Biochemist: The target is an Actinomycetota protein annotated as polyketide cyclase / dehydrase and lipid transport.

Target sequence: MSTIQVADQTFVAAQPVRVGAAVAAPNRWRQWWPDLSLEVREDRAEQGIRWAVSGALTGTMEVWLEPALDGVILHYFLHAEPTGAFDSRKVLELNRIRRVAGKKMSFEIKGELEAGRKPGEPVG

Starting nanobody, numbered sequentially: QVQLVESGGGLVQAGGSLRLSCGASGTIVSINNMGWYRQASGKQRELVASILINGETIYADSVKGRFTISRDNAKNTVYLQMNSLKPEDTAVYYCKALRYLSGGRREYWGQGTQVTVSS

Here is the predicted structure of the unmutated complex.
Amino acid sequence: MSTIQVADQTFVAAQPVRVGAAVAAPNRWRQWWPDLSLEVREDRAEQGIRWAVSGALTGTMEVWLEPALDGVILHYFLHAEPTGAFDSRKVLELNRIRRVAGKKMSFEIKGELEAGRKPGEPVG
Amino acid sequence: QVQLVESGGGLVQAGGSLRLSCGASGTIVSINNMGWYRQASGKQRELVASILINGETIYADSVKGRFTISRDNAKNTVYLQMNSLKPEDTAVYYCKALRYLSGGRREYWGQGTQVTVSS
């Protein structure tokens, strides 16, 4: 059982391929996770992406895109250990910080892709 | 291993109400989201309602305003309150749970409960 365990979901009213492309854009990762180094383990395109994580944490991170209704449920997962020593009394705060970072990524993608829809236009 | 048990299905007149329950049992460490799907005879299984880990709910357009999904996190139980039922709501209703595990994700499905709405 990892010290850091984040699982979150965000509904994005956009086609899976667009959400997958947005999350897989490497120029965005430093903005969302500035203290992590990410190595792609599996790029699943419209189904998501999985990374090996190093830097401030060591472990795995994943986005999984579940088709639903007129868009996707964006699932965000992070299972990792702090690299080096950490204060075990701070475990809840460490998890909160990482949950907030993942939700910020999810809301930025949601905002970008949903804001681009015109009234009455099909999910793009 | 997670087992999902649905209850609350049955025969009801149009305009009536039913409340479905789905309890997760077995060795349950964490469940990411739970939801309801339905499959009418000769049709593909479709999402009816889902409740996300953050409490956000999503509904198929055909049930919005009539159905309400809720979850008791302490019991890992999800409910579907179905009001103003119509004959086109007739289907087998399935509970689904998602659990993320190291090395992958697991979907669990219940056996289904029949809902029949007579005109």

Structural biologist: Every structure and every rise or fall in binding here is a computed prediction, unconfirmed by measurement.

Biochemist: What does L98A do in the nanobody's CDR3?

Structural biologist: It ranks worse, so Leu98 stays. Alanine removes most of a hydrophobic side chain, but neither design settles into a reliable pose, so contacts cannot explain the drop.

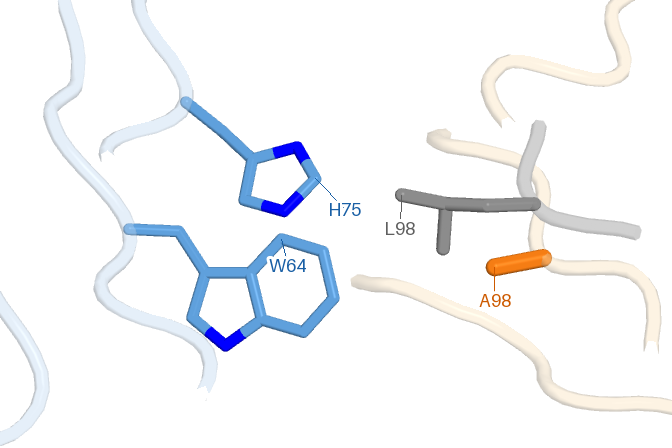
L98A near target Trp64 and His75, with the old side chain gray, the new one orange and target residues blue. These views use one predicted model apiece and draw its polar contacts as dashes; the description keeps to bonds found in a majority of the models.

Biochemist: And G103Y, in the same loop?

Structural biologist: It outperforms the starting design in silico and becomes the parent sequence. The model can now place the nanobody, yet Tyr103 makes no consistent target contact. Replacing flexible glycine may restrain the loop.

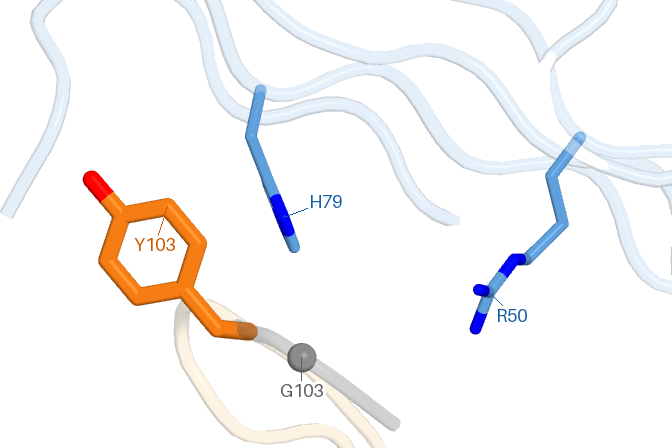
G103Y with target Arg50 and His79.

Biochemist: How does Y59S fare, beside CDR2?

Structural biologist: It ranks about the same and is not kept. Tyrosine and serine both just graze target Leu69, so the ring seems to add little.

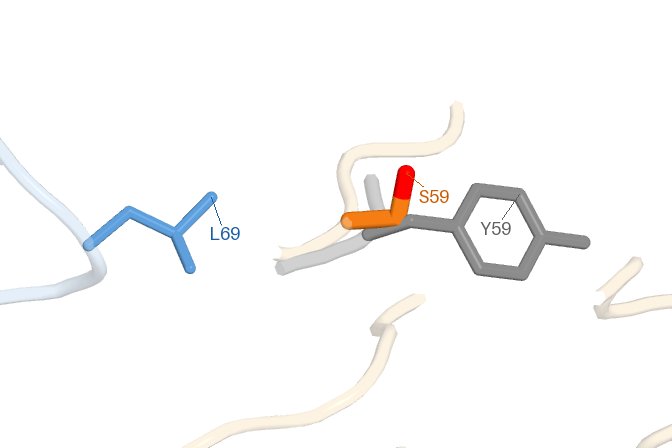
Y59S with target Leu69.

Biochemist: What about R105I in CDR3?

Structural biologist: This mutant is a far poorer predicted binder, and Arg105 stays. The arginine forms a salt bridge with target Glu62 and rests against Trp64, though it also lies near the target's like-charged Arg44. With isoleucine the pose becomes uncertain, perhaps because this particular parent sequence relies on that bridge.

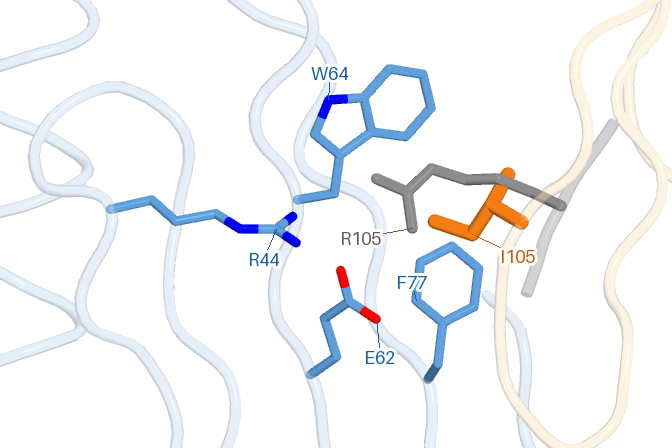
R105I with target Arg44, Glu62, Trp64 and Phe77.

Biochemist: What happens with N54K in CDR2?

Structural biologist: It is predicted to be tolerated, without gain, and is set aside. Asn54 only brushes target Gln9 and Lys103, while lysine brings a positive charge near target Arg99. Elsewhere, binder Leu47 gains packing on target Ala68, and binder Ile53 loses it on target Asp8. These shifts may cancel out.

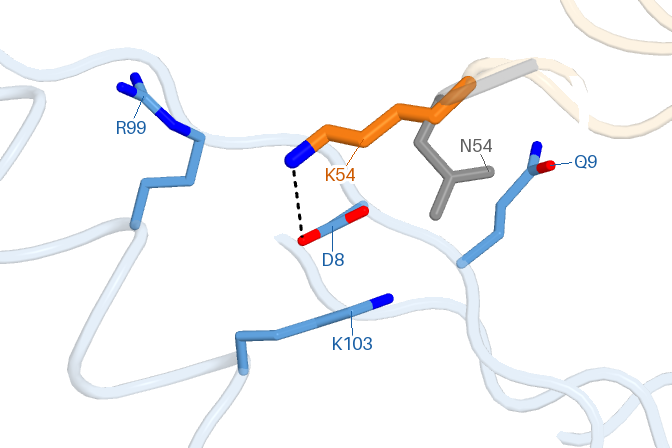
N54K with target Asp8, Gln9, Arg99 and Lys103.

Biochemist: And L52Y together with I58L, both in CDR2?

Structural biologist: The pair ranks far worse and is dropped. Leu52 lies against target Gln9 and Ile73, and Ile58 against Phe11, Leu69 and Ile73. The mutant has no dependable pose. A bulky ring or altered branching could spoil this largely hydrophobic fit, but neither edit can be blamed individually.

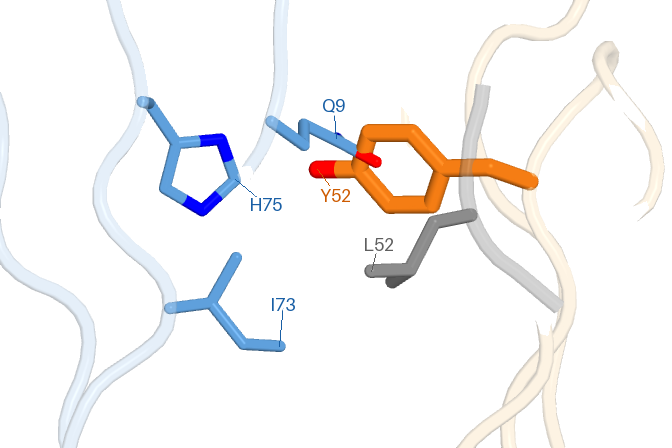
L52Y, with the mutant laid onto the earlier design's pose, beside target Gln9, Ile73 and His75.

Biochemist: What does Y100I do in CDR3?

Structural biologist: The ranking hardly moves, so Tyr100 stays. Tyrosine packs against target Ala7 and His75 and hydrogen-bonds to Gln9 and His75. Isoleucine gives these up and leans on target Phe77 instead, a hydrophobic contact that may compensate.

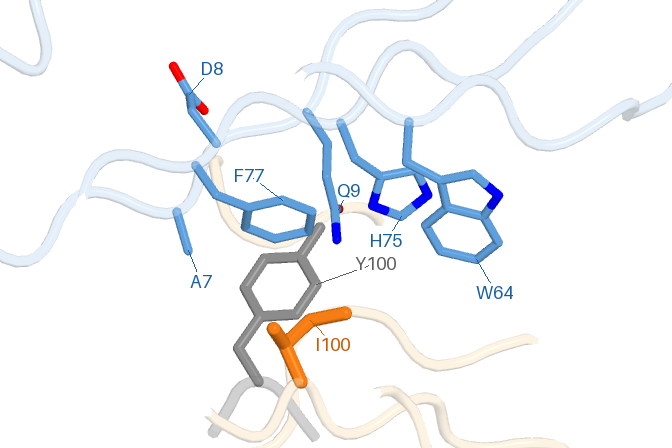
Y100I with target Ala7, Gln9, His75 and Phe77.

Biochemist: How about R105Y?

Structural biologist: It underperforms in silico and is not kept. Tyrosine cannot reproduce arginine's salt bridge to target Glu62, and no reliable pose remains to show whether it still reaches Trp64. As with isoleucine, the loss may reflect what this parent sequence depends on.

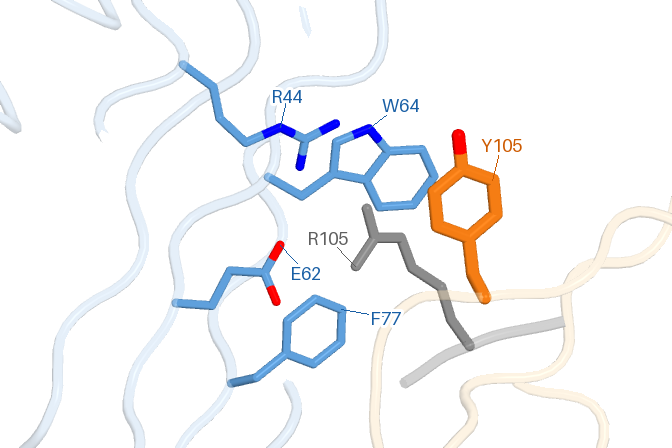
R105Y with target Arg44, Glu62, Trp64 and Phe77.

Biochemist: And N54Q?

Structural biologist: It is a better predicted binder and becomes the parent sequence. Where asparagine skims target Gln9 and Lys103, glutamine skims Asp8, Arg99 and Lys103. Extra reach without lysine's charge may suit this mixed-charge patch, though such light contacts are a weak explanation.

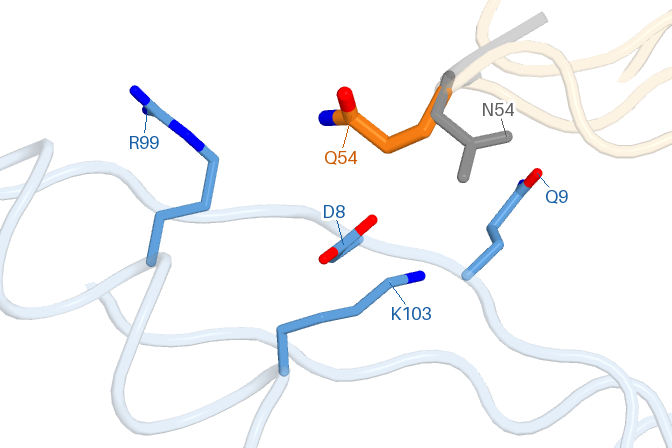
N54Q with target Asp8, Gln9, Arg99 and Lys103.

Biochemist: What comes of N32Y in CDR1?

Structural biologist: It is predicted to be severely damaging, so Asn32 stays. Asparagine makes only glancing contact with target Gln9, yet with tyrosine the nanobody cannot be placed reliably. The ring might crowd the interface or distort the loop, but the contacts do not settle it.

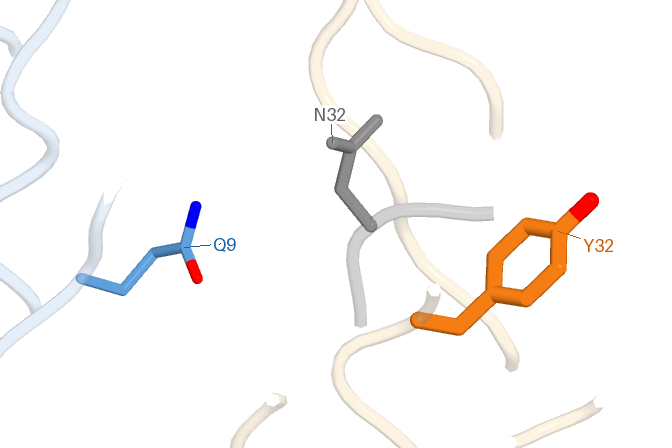
N32Y with target Gln9.

Biochemist: What about K96R, at the base of CDR3?

Structural biologist: It ranks better and joins the parent sequence. Both residues form a salt bridge with target Glu66, but arginine's broad guanidinium group may offer better geometry. Binder Leu52 also gains packing on target Thr10, binder Ser102 gains a backbone hydrogen bond with target His79, and binder Glu107 no longer sits close to the like-charged target Glu66. The benefit may therefore be spread across the interface.

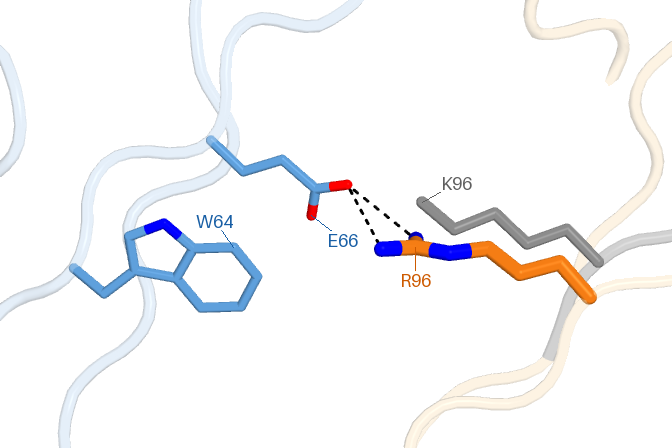
K96R with target Trp64 and Glu66.

Biochemist: How does Q54H compare?

Structural biologist: It ranks level with the parent sequence, which keeps Gln54. Glutamine by now packs against target Asp8, and histidine hydrogen-bonds to that same residue. Either neutral polar side chain seems to serve.

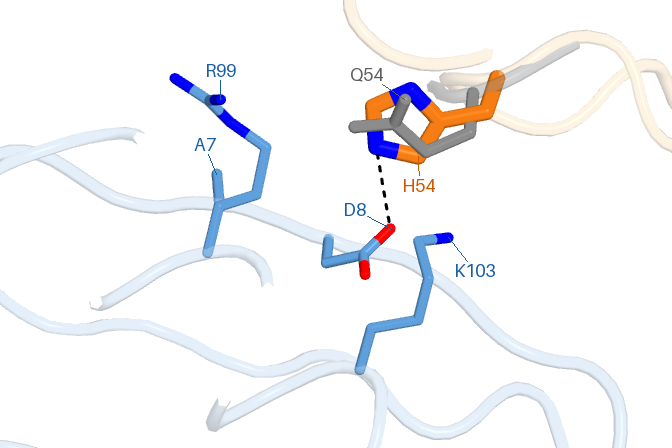
Q54H with target Ala7, Asp8, Arg99 and Lys103.

Biochemist: And Y59S on the current parent sequence?

Structural biologist: Again it is predicted to be neutral and is not adopted. Either residue sits at the fringe of the interface, scarcely reaching target Leu69.

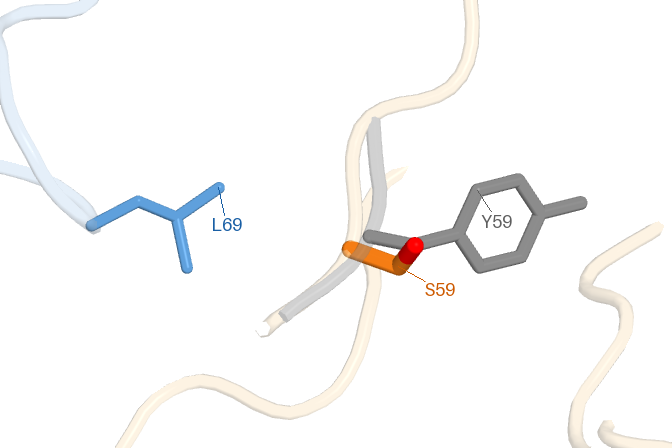
Y59S with target Leu69.

Biochemist: What does Y100F do?

Structural biologist: It is predicted to be tolerated, with no advantage, so Tyr100 remains. Removing the hydroxyl costs the hydrogen bonds to target Gln9 and His75. The ring keeps its packing on Ala7, His75 and Phe77, and trades Gln9 for Trp64. Binder Leu52 and Gln54 also lose their packing on target Thr10 and Asp8, respectively. Together with Y100I, this suggests that hydrophobic contact can stand in for those hydrogen bonds.

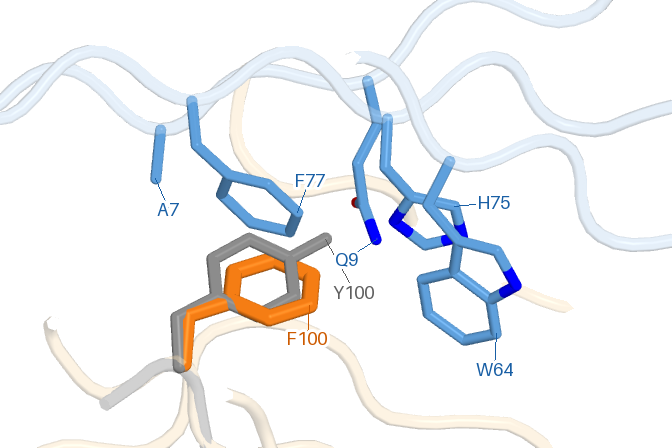
Y100F with target Ala7, Gln9, Trp64, His75 and Phe77.

Biochemist: And Y59S combined with R105I?

Structural biologist: This mutant far outperforms the parent sequence in silico, and both edits are kept. Ser59 still only grazes target Leu69. Ile105 gives up the salt bridge to target Glu62, but removes the positive charge near Arg44 and nestles against both Trp64 and Phe77, an aromatic surface suited to a hydrophobic side chain.

Elsewhere, binder Tyr37 gains a hydrogen bond to target Glu66, and binder Asn32 and Tyr100 gain backbone hydrogen bonds with target Gln9 and His79, respectively. Packing is lost between binder Asn33 and target Gln9, binder Leu52 and target Thr10, and binder Gln54 and target Asp8.

Y59S alone changes little, which points toward Ile105, but R105I alone ranks far worse on the earlier parent sequence. Its value apparently depends on Gln54, Arg96, Ser59 or some combination, and these mutants cannot tell us which.

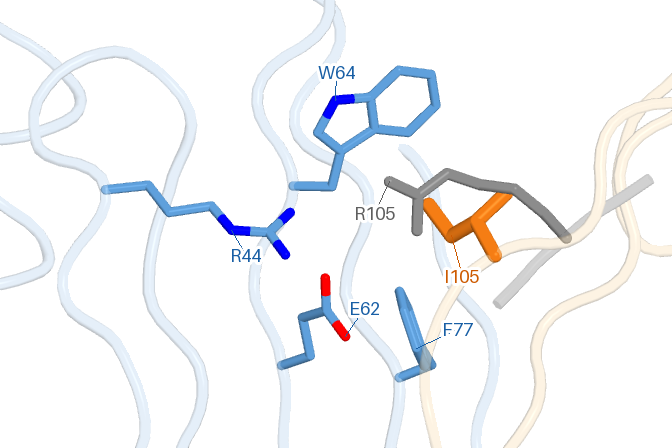
R105I with target Arg44, Glu62, Trp64 and Phe77.

Biochemist: Which design is best overall?

Structural biologist: That double mutant, which carries N54Q, Y59S, K96R, G103Y and R105I. It ranks far better than the start, and its interface is predicted with confidence.

Final sequence: QVQLVESGGGLVQAGGSLRLSCGASGTIVSINNMGWYRQASGKQRELVASILIQGETISADSVKGRFTISRDNAKNTVYLQMNSLKPEDTAVYYCRALRYLSYGIREYWGQGTQVTVSS

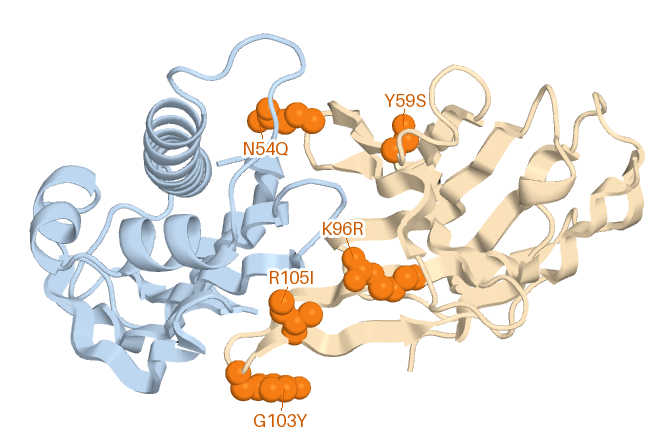
The whole final complex, with the target pale blue, the binder pale orange and side chains that differ from the start as orange spheres.

Biochemist: So what does this target want from a binder?

Structural biologist: The predictions favor hydrophobic coverage of its exposed strands, supported by polar anchors. In CDR3, binder Leu98, Tyr100 and Ile105 together cover target Trp64, His75 and Phe77, and position 100 also accepts phenylalanine or isoleucine. Binder Leu47, Leu52, Ile53 and Ile58 cover the adjoining patch of target Ala7, Gln9, Phe11, Leu69 and Ile73.

Target Glu66 is best met by arginine at binder position 96, with a hydrogen bond from Tyr37. Backbone hydrogen bonds link binder Asn32 and Ile53 to target Gln9, and binder Tyr100, Ser102 and Tyr103 to target His79, Thr60 and Arg50, respectively. Tyrosine is preferred over glycine at binder position 103, and glutamine or histidine suits 54, while 59 takes tyrosine or serine.

The predictions argue against tyrosine at binder position 32 and the L52Y and I58L pair. They also disfavor alanine at 98 and tyrosine at 105, though only in early designs. Isoleucine at 105 is favored only alongside the other retained edits, so a substitution that ranks poorly in one background can deserve another look in a different one.